Client: My target is the ribosomal processing cysteine protease Prp: MVEVFFPRPVGTRLRLKVTGHARADTKGKDPVCAAVSALVQIFLGGMEREVQATVEGIFEEGLCDVQVAVKPSRQAEFTAISRVFRFGFEKLAQDYPSHIRIVN

My starting nanobody is: QVQLQESGGGLVQAGGSLRLSCAASGNISSIYQMGWYRQAPGKERELVAGISSGGDAVYADSVKGRFTISRDNAKNTVYLQMNSLKPEDTAVYYCAVLVRIGRGSFVLSKYWGQGTQVTVSS

Modelled complex:
Amino acid sequence: MVEVFFPRPVGTRLRLKVTGHARADTKGKDPVCAAVSALVQIFLGGMEREVQATVEGIFEEGLCDVQVAVKPSRQAEFTAISRVFRFGFEKLAQDYPSHIRIVN
Amino acid sequence: QVQLQESGGGLVQAGGSLRLSCAASGNISSIYQMGWYRQAPGKERELVAGISSGGDAVYADSVKGRFTISRDNAKNTVYLQMNSLKPEDTAVYYCAVLVRIGRGSFVLSKYWGQGTQVTVSS
Repeated sequence: MVEVFFPRPVGTRLRLKVTGHARADTKGKDPVCAAVSALVQIFLGGMEREVQATVEGIFEEGLCDVQVAVKPSRQAEFTAISRVFRFGFEKLAQDYPSHIRIVN
Repeated sequence: QVQLQESGGGLVQAGGSLRLSCAASGNISSIYQMGWYRQAPGKERELVAGISSGGDAVYADSVKGRFTISRDNAKNTVYLQMNSLKPEDTAVYYCAVLVRIGRGSFVLSKYWGQGTQVTVSS
């Protein structure tokens, strides 16, 4: 089970936490884990590139626990990007309910 | 590139303590995270403890309360204080760093130290 914690931002800050393994495929290539990883990496990289976010925290296989922050002047963009990606994680959880769970 | 220099391993009695050190040099501005991993004979390498540049730490459940990771930013050195050691802690301990690679995406690559043996006798 992969658990995704993706709350609404508090002002200019957001904590993203992703834990666990989907175990959707026992042959070492897990398409559910790959999809979650892609969303996490694109979210973090996109935030850094597009709104000059800072990313701080732990990033390991099976555990991502990071804080994302932006300058106040970028808060509206930060919020909009966060909404898009929260939809993405919610969609994955709807499509793979036995492998992905949203926790808030 | 980043160079890692480990020290502090050895033989210790159960219940004893050891402190591991790992100094990073070279392109240290690219380091995102530092940590300690271990590999016992016949087992896969596992995370023991990790520490972010901001000082947030994570621990494997098996070492919580006994091991403490810390970082000296002035020396670019990570430490692992290992207390209340058990025979099950016997392994080769590796310092590792996650290094930011590329621009425009959040991609990290892991680089390893040479490893240091920790042996806990009963």

How does it sit?

Consultant: All structures and outcomes here are computed, not measured. Numbering runs sequentially along each chain, without an antibody scheme.

The binder lies along a target strand. Its CDR1 residues Y32 and Q33 hydrogen-bond to the backbone of target G57 and F59, while CDR2 bonds to target E56. Binder Q33, Y37, L47 and K110 surround target E60. In CDR3, R100 pairs with target E48, and F106 rests between target helix and strand, against L44, E48, V55 and F59.

Client: Call the best design so far the parent. In the first trial, is predicted binding enhanced by swapping Q to W at position 33?

Consultant: No, greatly diminished. Q33 touches target I58 and hydrogen-bonds to F59 and E60, whereas the variant cannot be placed reliably. A bulky indole probably cannot reproduce the amide's bonds.

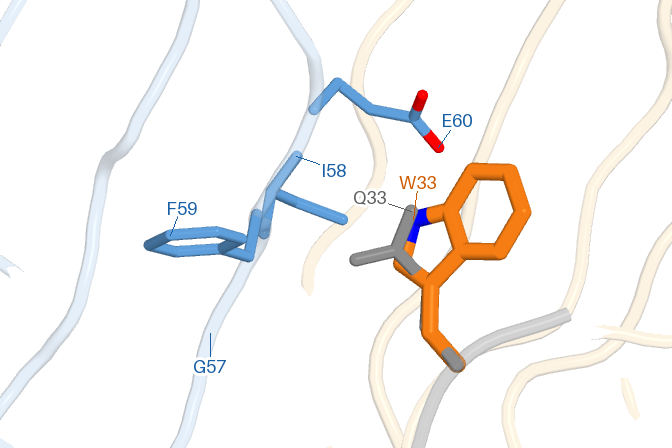
Q to W at position 33, overlaid on the parent's pose, with the old side chain gray, the new orange and target G57 to E60 blue. These views use one predicted model apiece and draw its polar contacts as dashes; the text follows the consensus of the predictions, so the two can differ.

Client: Would V to K at position 107 make a stronger or weaker candidate?

Consultant: Stronger, the prediction suggests, and it becomes the parent. Neither side chain at this CDR3 position touches the target steadily, so contacts don't explain the gain.

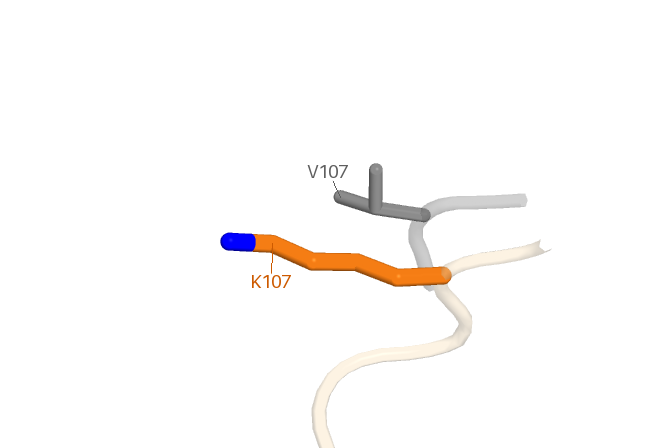
V to K at position 107, with no target residue nearby.

Client: Do I to V at position 51 and K to N at position 110 weaken or strengthen the association?

Consultant: They weaken it sharply in the model, leaving no dependable pose. Binder I51 only grazes target I58, while K110 forms a salt bridge with target E60. Losing that charge may matter, but neither swap is tested alone.

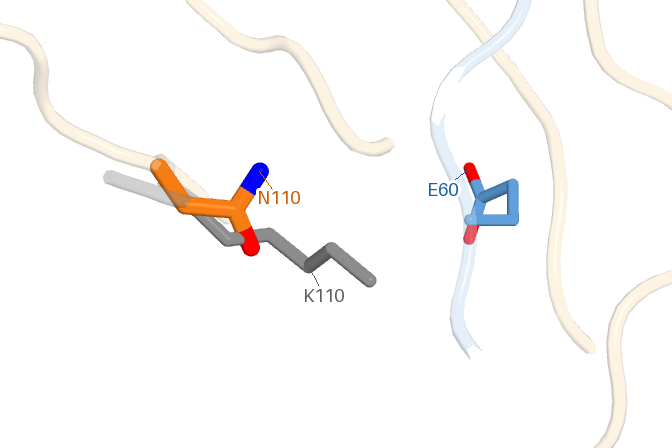
K to N at position 110, overlaid on the parent's pose beside target E60.

Client: How does binding shift with Q to N at position 33, S to R at position 53 and D to S at position 56?

Consultant: It is predicted to shift far downward. Both CDR2 positions stay marginal. The shorter N33 loses glutamine's hydrogen bonds, suggesting that reach matters, and new framework contacts with target E61 don't compensate.

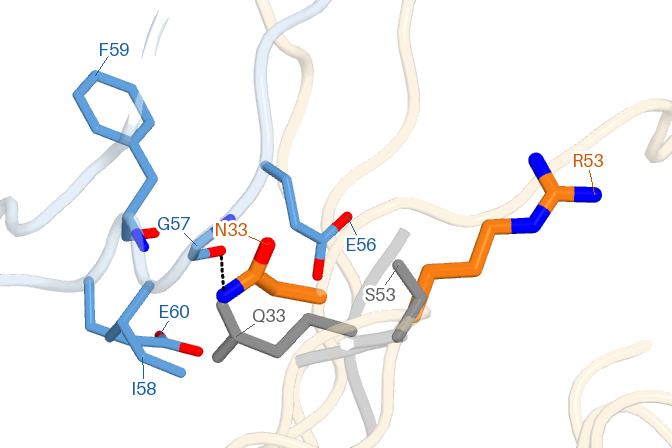
Q to N at position 33 and S to R at position 53, along target E56 to E60.

Client: Would Y to F at position 32, D to S at position 56 and S to R at position 105 count as affinity-maturing?

Consultant: Yes, predicted affinity matures, and all three carry forward. F32 gives up a hydrogen bond but lies more broadly along target V55 to I58, which may suit a plain ring. Binder R105 and F106 both gain contact with target Q41, F106 including a backbone hydrogen bond, while binder S56 stays peripheral. No single swap can take the credit.

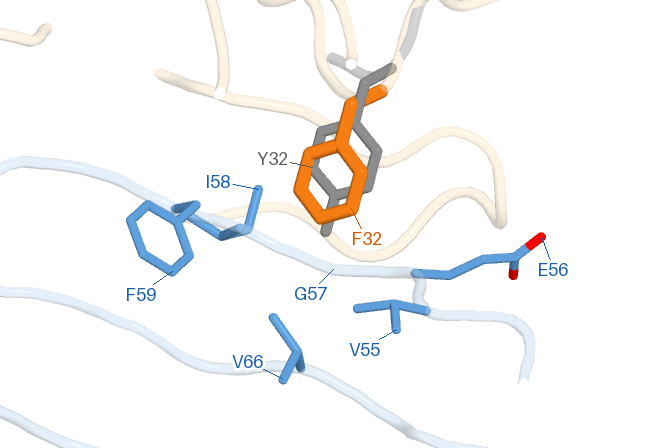
Y to F at position 32, beside target V55 to F59 and V66.

Client: Do F to L at position 32 and F to L at position 106 make the association less stable?

Consultant: Yes, far less stable by prediction, with no convincing placement. The parent's rings cover the target's strand and the neighbouring helix face. Leucine is also hydrophobic, but perhaps too small to replace them.

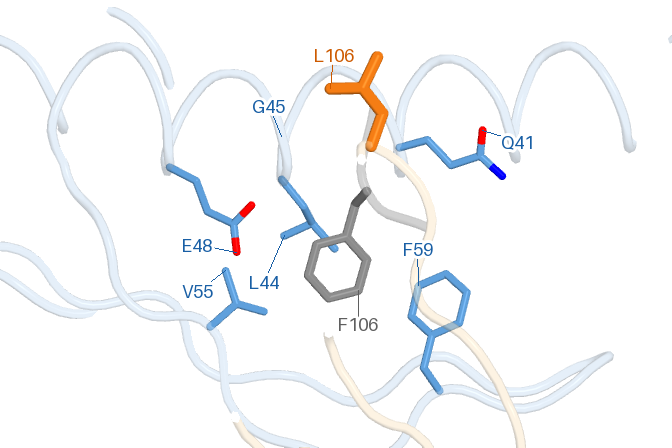
F to L at position 106, overlaid on the parent's pose near target L44, V55 and F59.

Client: Is binding enhanced by S to M at position 56?

Consultant: No, it is essentially unaltered in the model, so the parent stays. Serine skims target I58, while methionine reaches target G57, I58 and D65. More contact does not guarantee improvement.

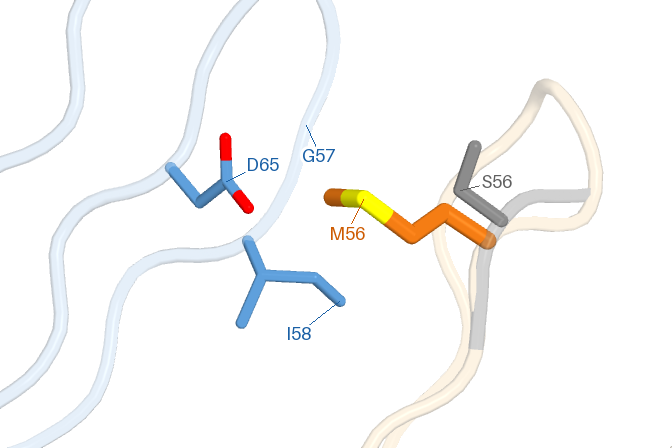
S to M at position 56, with target G57, I58 and D65.

Client: Would G to M at position 54 and G to R at position 104 make a stronger or weaker candidate?

Consultant: Weaker, as modelled. M54 engages target E56 more closely, and R104 brushes target R49 instead of G45. But binder R105 and F106 let go of target Q41, possibly because CDR3 needs glycine's flexibility.

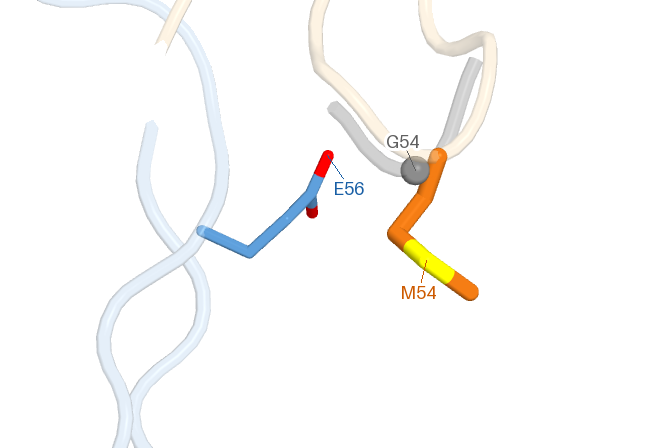
G to M at position 54, beside target E56.

Client: Do F to A at position 32, F to L at position 106 and L to F at position 108 weaken or strengthen the association?

Consultant: They are expected to weaken it greatly. A32 loses steady contact, and L106 keeps only target L44 and F59. F108 meets target F59 just as leucine does, so a ring there apparently cannot replace those removed.

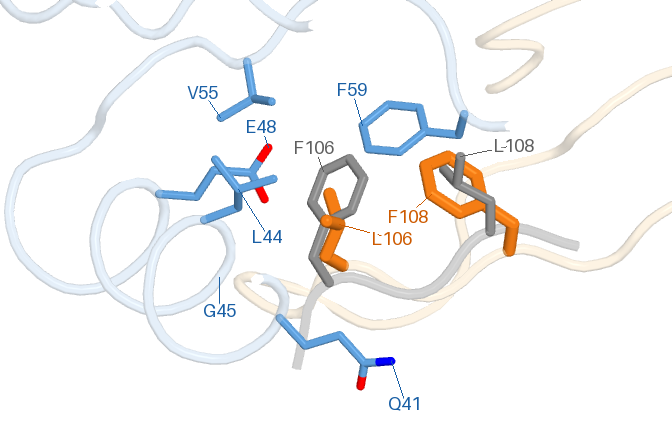
F to L at position 106 and L to F at position 108, near target L44 and F59.

Client: How does binding shift with F to V at position 32, G to Y at position 54 and R to Y at position 103?

Consultant: Steeply downward in the prediction, which finds no trustworthy pose. Of the replaced residues, only F32 makes substantial contact, so its loss is a plausible cause, though the tyrosines may contribute.

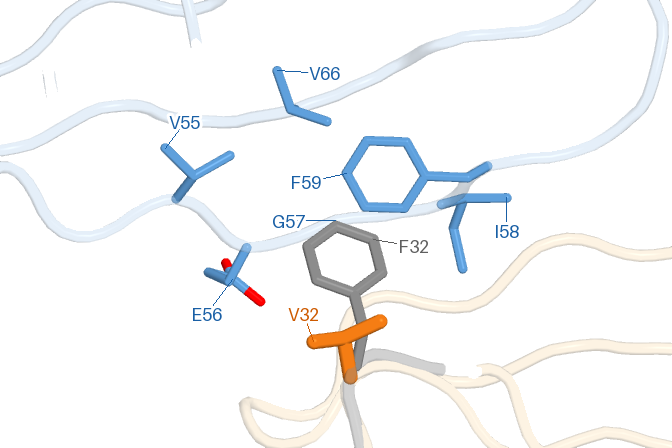
F to V at position 32, with target V55 to F59.

Client: Would S to G at position 53, R to I at position 105 and F to S at position 106 mature affinity?

Consultant: No, they erode predicted affinity. S106 has no lasting contact, and I105 takes over target L44 and F59, perhaps only partly replacing the ring. A backbone bond from G53 to target E56 doesn't make up the difference.

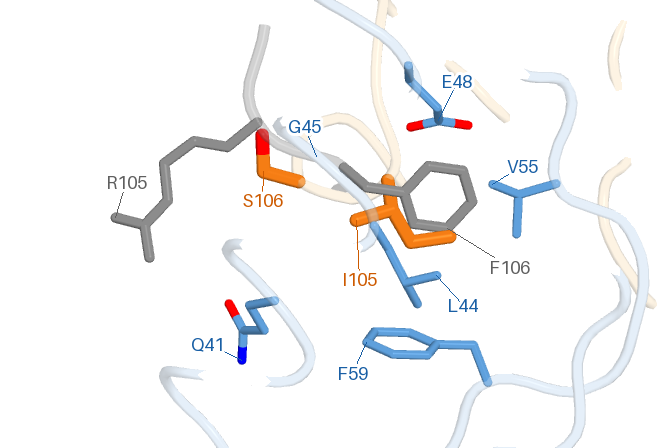
R to I at position 105 and F to S at position 106 near target L44 and F59, with the parent overlaid on the new pose.

Client: Do S to N at position 30 and Q to M at position 33 make the association less stable?

Consultant: Yes, computed stability falls. Position 30 stays off the target. M33 still touches target I58 but loses the bonds to F59 and E60, again suggesting that glutamine's polar tip matters.

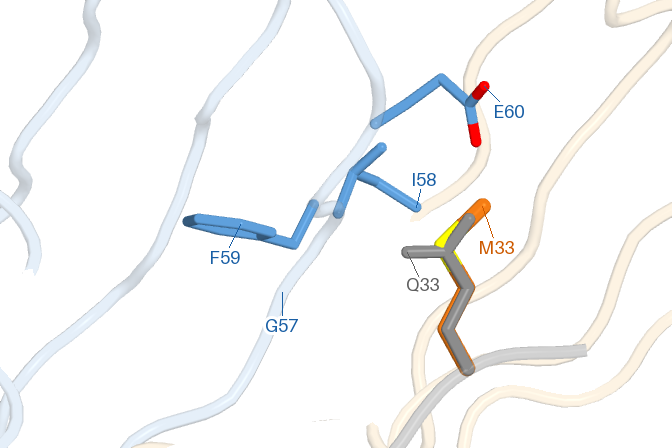
Q to M at position 33, beside target G57 to E60.

Client: Is binding enhanced by F to Y at position 32 and L to N at position 98?

Consultant: No, predicted binding is diminished. Y32 regains its bond to target G57 but covers less strand, and N98 bonds to target E60, which leucine only grazes. Nonpolar coverage may be worth more here than these bonds.

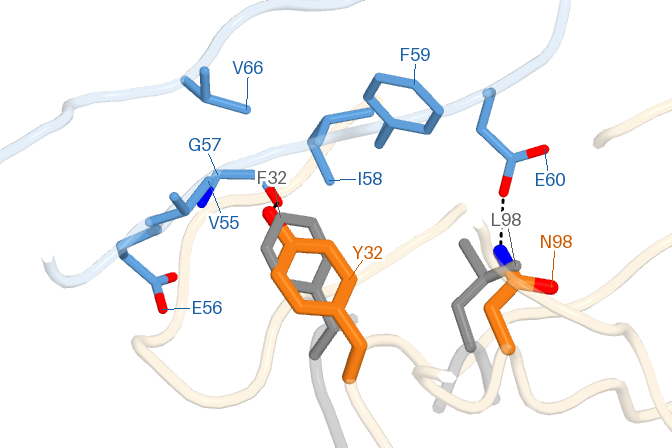
F to Y at position 32 and L to N at position 98, along target V55 to E60.

Client: Would G to S at position 50 and S to R at position 53 make a stronger or weaker candidate?

Consultant: Stronger, by prediction, and both join the parent. Where glycine skims target I58, S50 hydrogen-bonds to target E60, although binder K110 loses its salt bridge there. Binder F32 and L98 also settle against target F59. Position 53 still hardly reaches target E56, so S50 is the likelier contributor, though it isn't isolated.

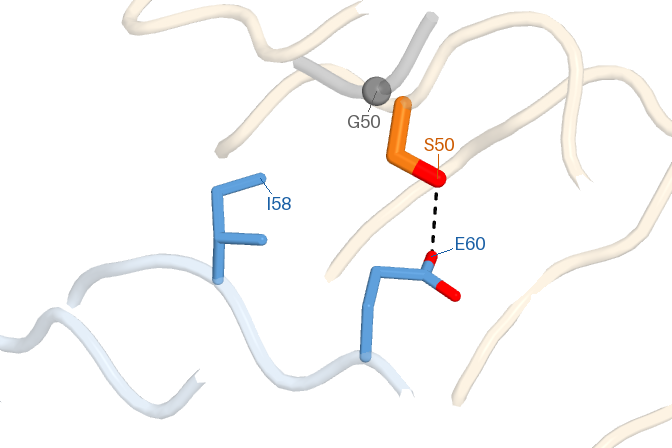
G to S at position 50, with target I58 and E60.

Client: Do A to V at position 57 and L to D at position 98 weaken or strengthen the association?

Consultant: Neither, in the model, so the parent stands. Binder position 57 makes no steady contact. D98 trades leucine's contact with target F59 for a negative charge near target E60, which looks unfavorable yet shows no net cost.

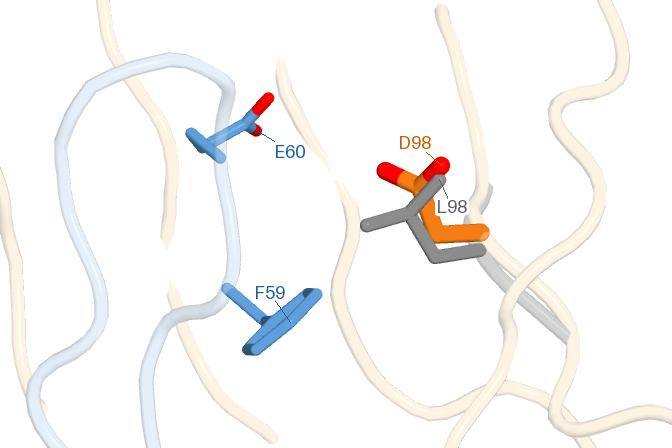
L to D at position 98, near target F59 and E60.

Client: How does binding shift with L to D at position 98 alone?

Consultant: Far downward, as computed, with no reliable pose. Lost contact with target F59 and repulsion from E60 could contribute, but the contacts don't explain why the same aspartate is tolerated alongside binder V57.

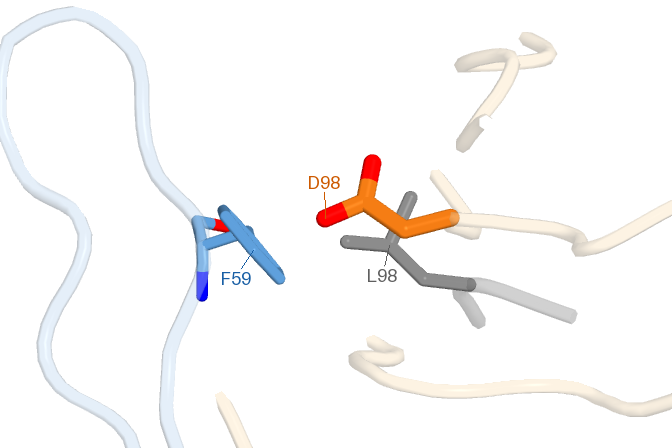
L to D at position 98, beside target F59.

Client: Would S to N at position 30, A to V at position 57 and G to S at position 102 mature affinity?

Consultant: No, modelled affinity erodes. None touches the target steadily before or after, yet binder V58 loses target I58 and binder R105 loses target Q41. The effect may be indirect, through loop shape.

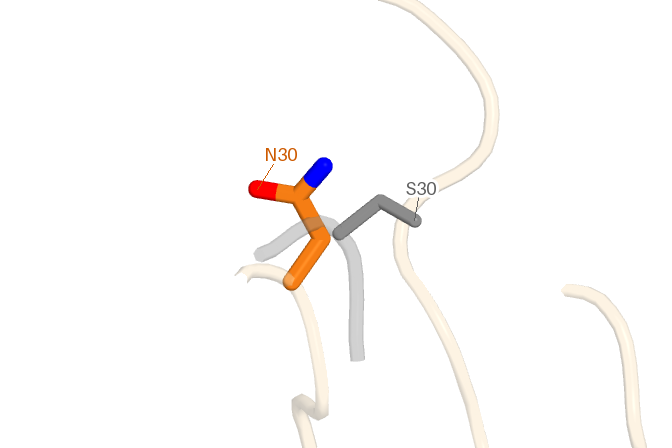
S to N at position 30, with no target residue nearby.

Client: Does F to V at position 106 make the association less stable?

Consultant: Yes, predicted stability drops greatly. F106 spans target Q41, L44, E48, V55 and F59, whereas valine keeps only F59 and loses the backbone bond to Q41. This lone swap is the clearest sign that the site favors a large ring.

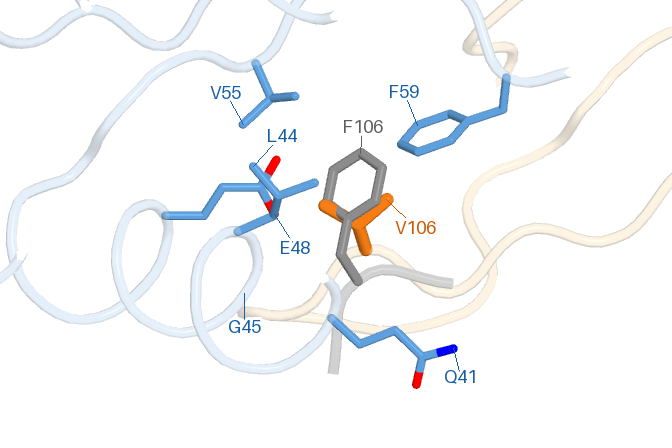
F to V at position 106, among target Q41, L44, E48, V55 and F59.

Client: Which design is best overall?

Consultant: The one carrying Y to F at position 32, G to S at position 50, S to R at position 53, D to S at position 56, S to R at position 105 and V to K at position 107. It is predicted to be far better than the start, with a confidently modelled interface.

Its sequence is: QVQLQESGGGLVQAGGSLRLSCAASGNISSIFQMGWYRQAPGKERELVASISRGGSAVYADSVKGRFTISRDNAKNTVYLQMNSLKPEDTAVYYCAVLVRIGRGRFKLSKYWGQGTQVTVSS

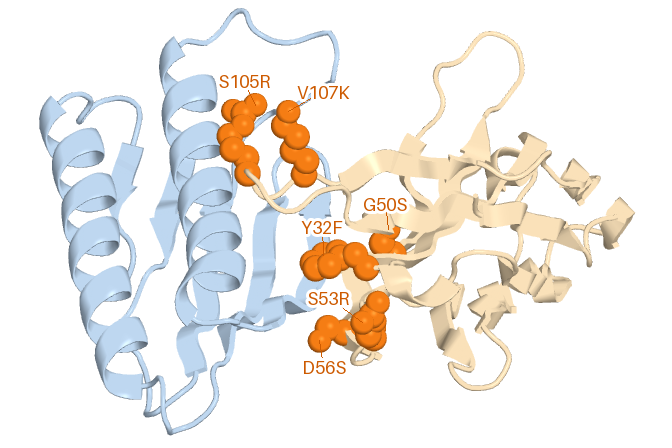
The final complex, with the target pale blue, the binder pale orange and side chains that differ from the start as orange spheres.

Client: What does this target want from a binder?

Consultant: The predictions favor phenylalanine at binder position 106, between the target's helix and strand, and at 32, along the strand. They favor glutamine at 33, with the length and polarity to bond to target F59's backbone and to E60. In the best design, binder S50 and Y37 also offer hydroxyls to target E60, binder L98 and L108 cover target F59, and binder R100 and R105 meet target E48 and Q41, though their separate contributions are untested.

They argue against shrinking either ring, replacing Q33, or placing aspartate alone at 98. Designs that replace CDR3 glycines also fare worse, and extra contact at binder position 56 brings no predicted gain.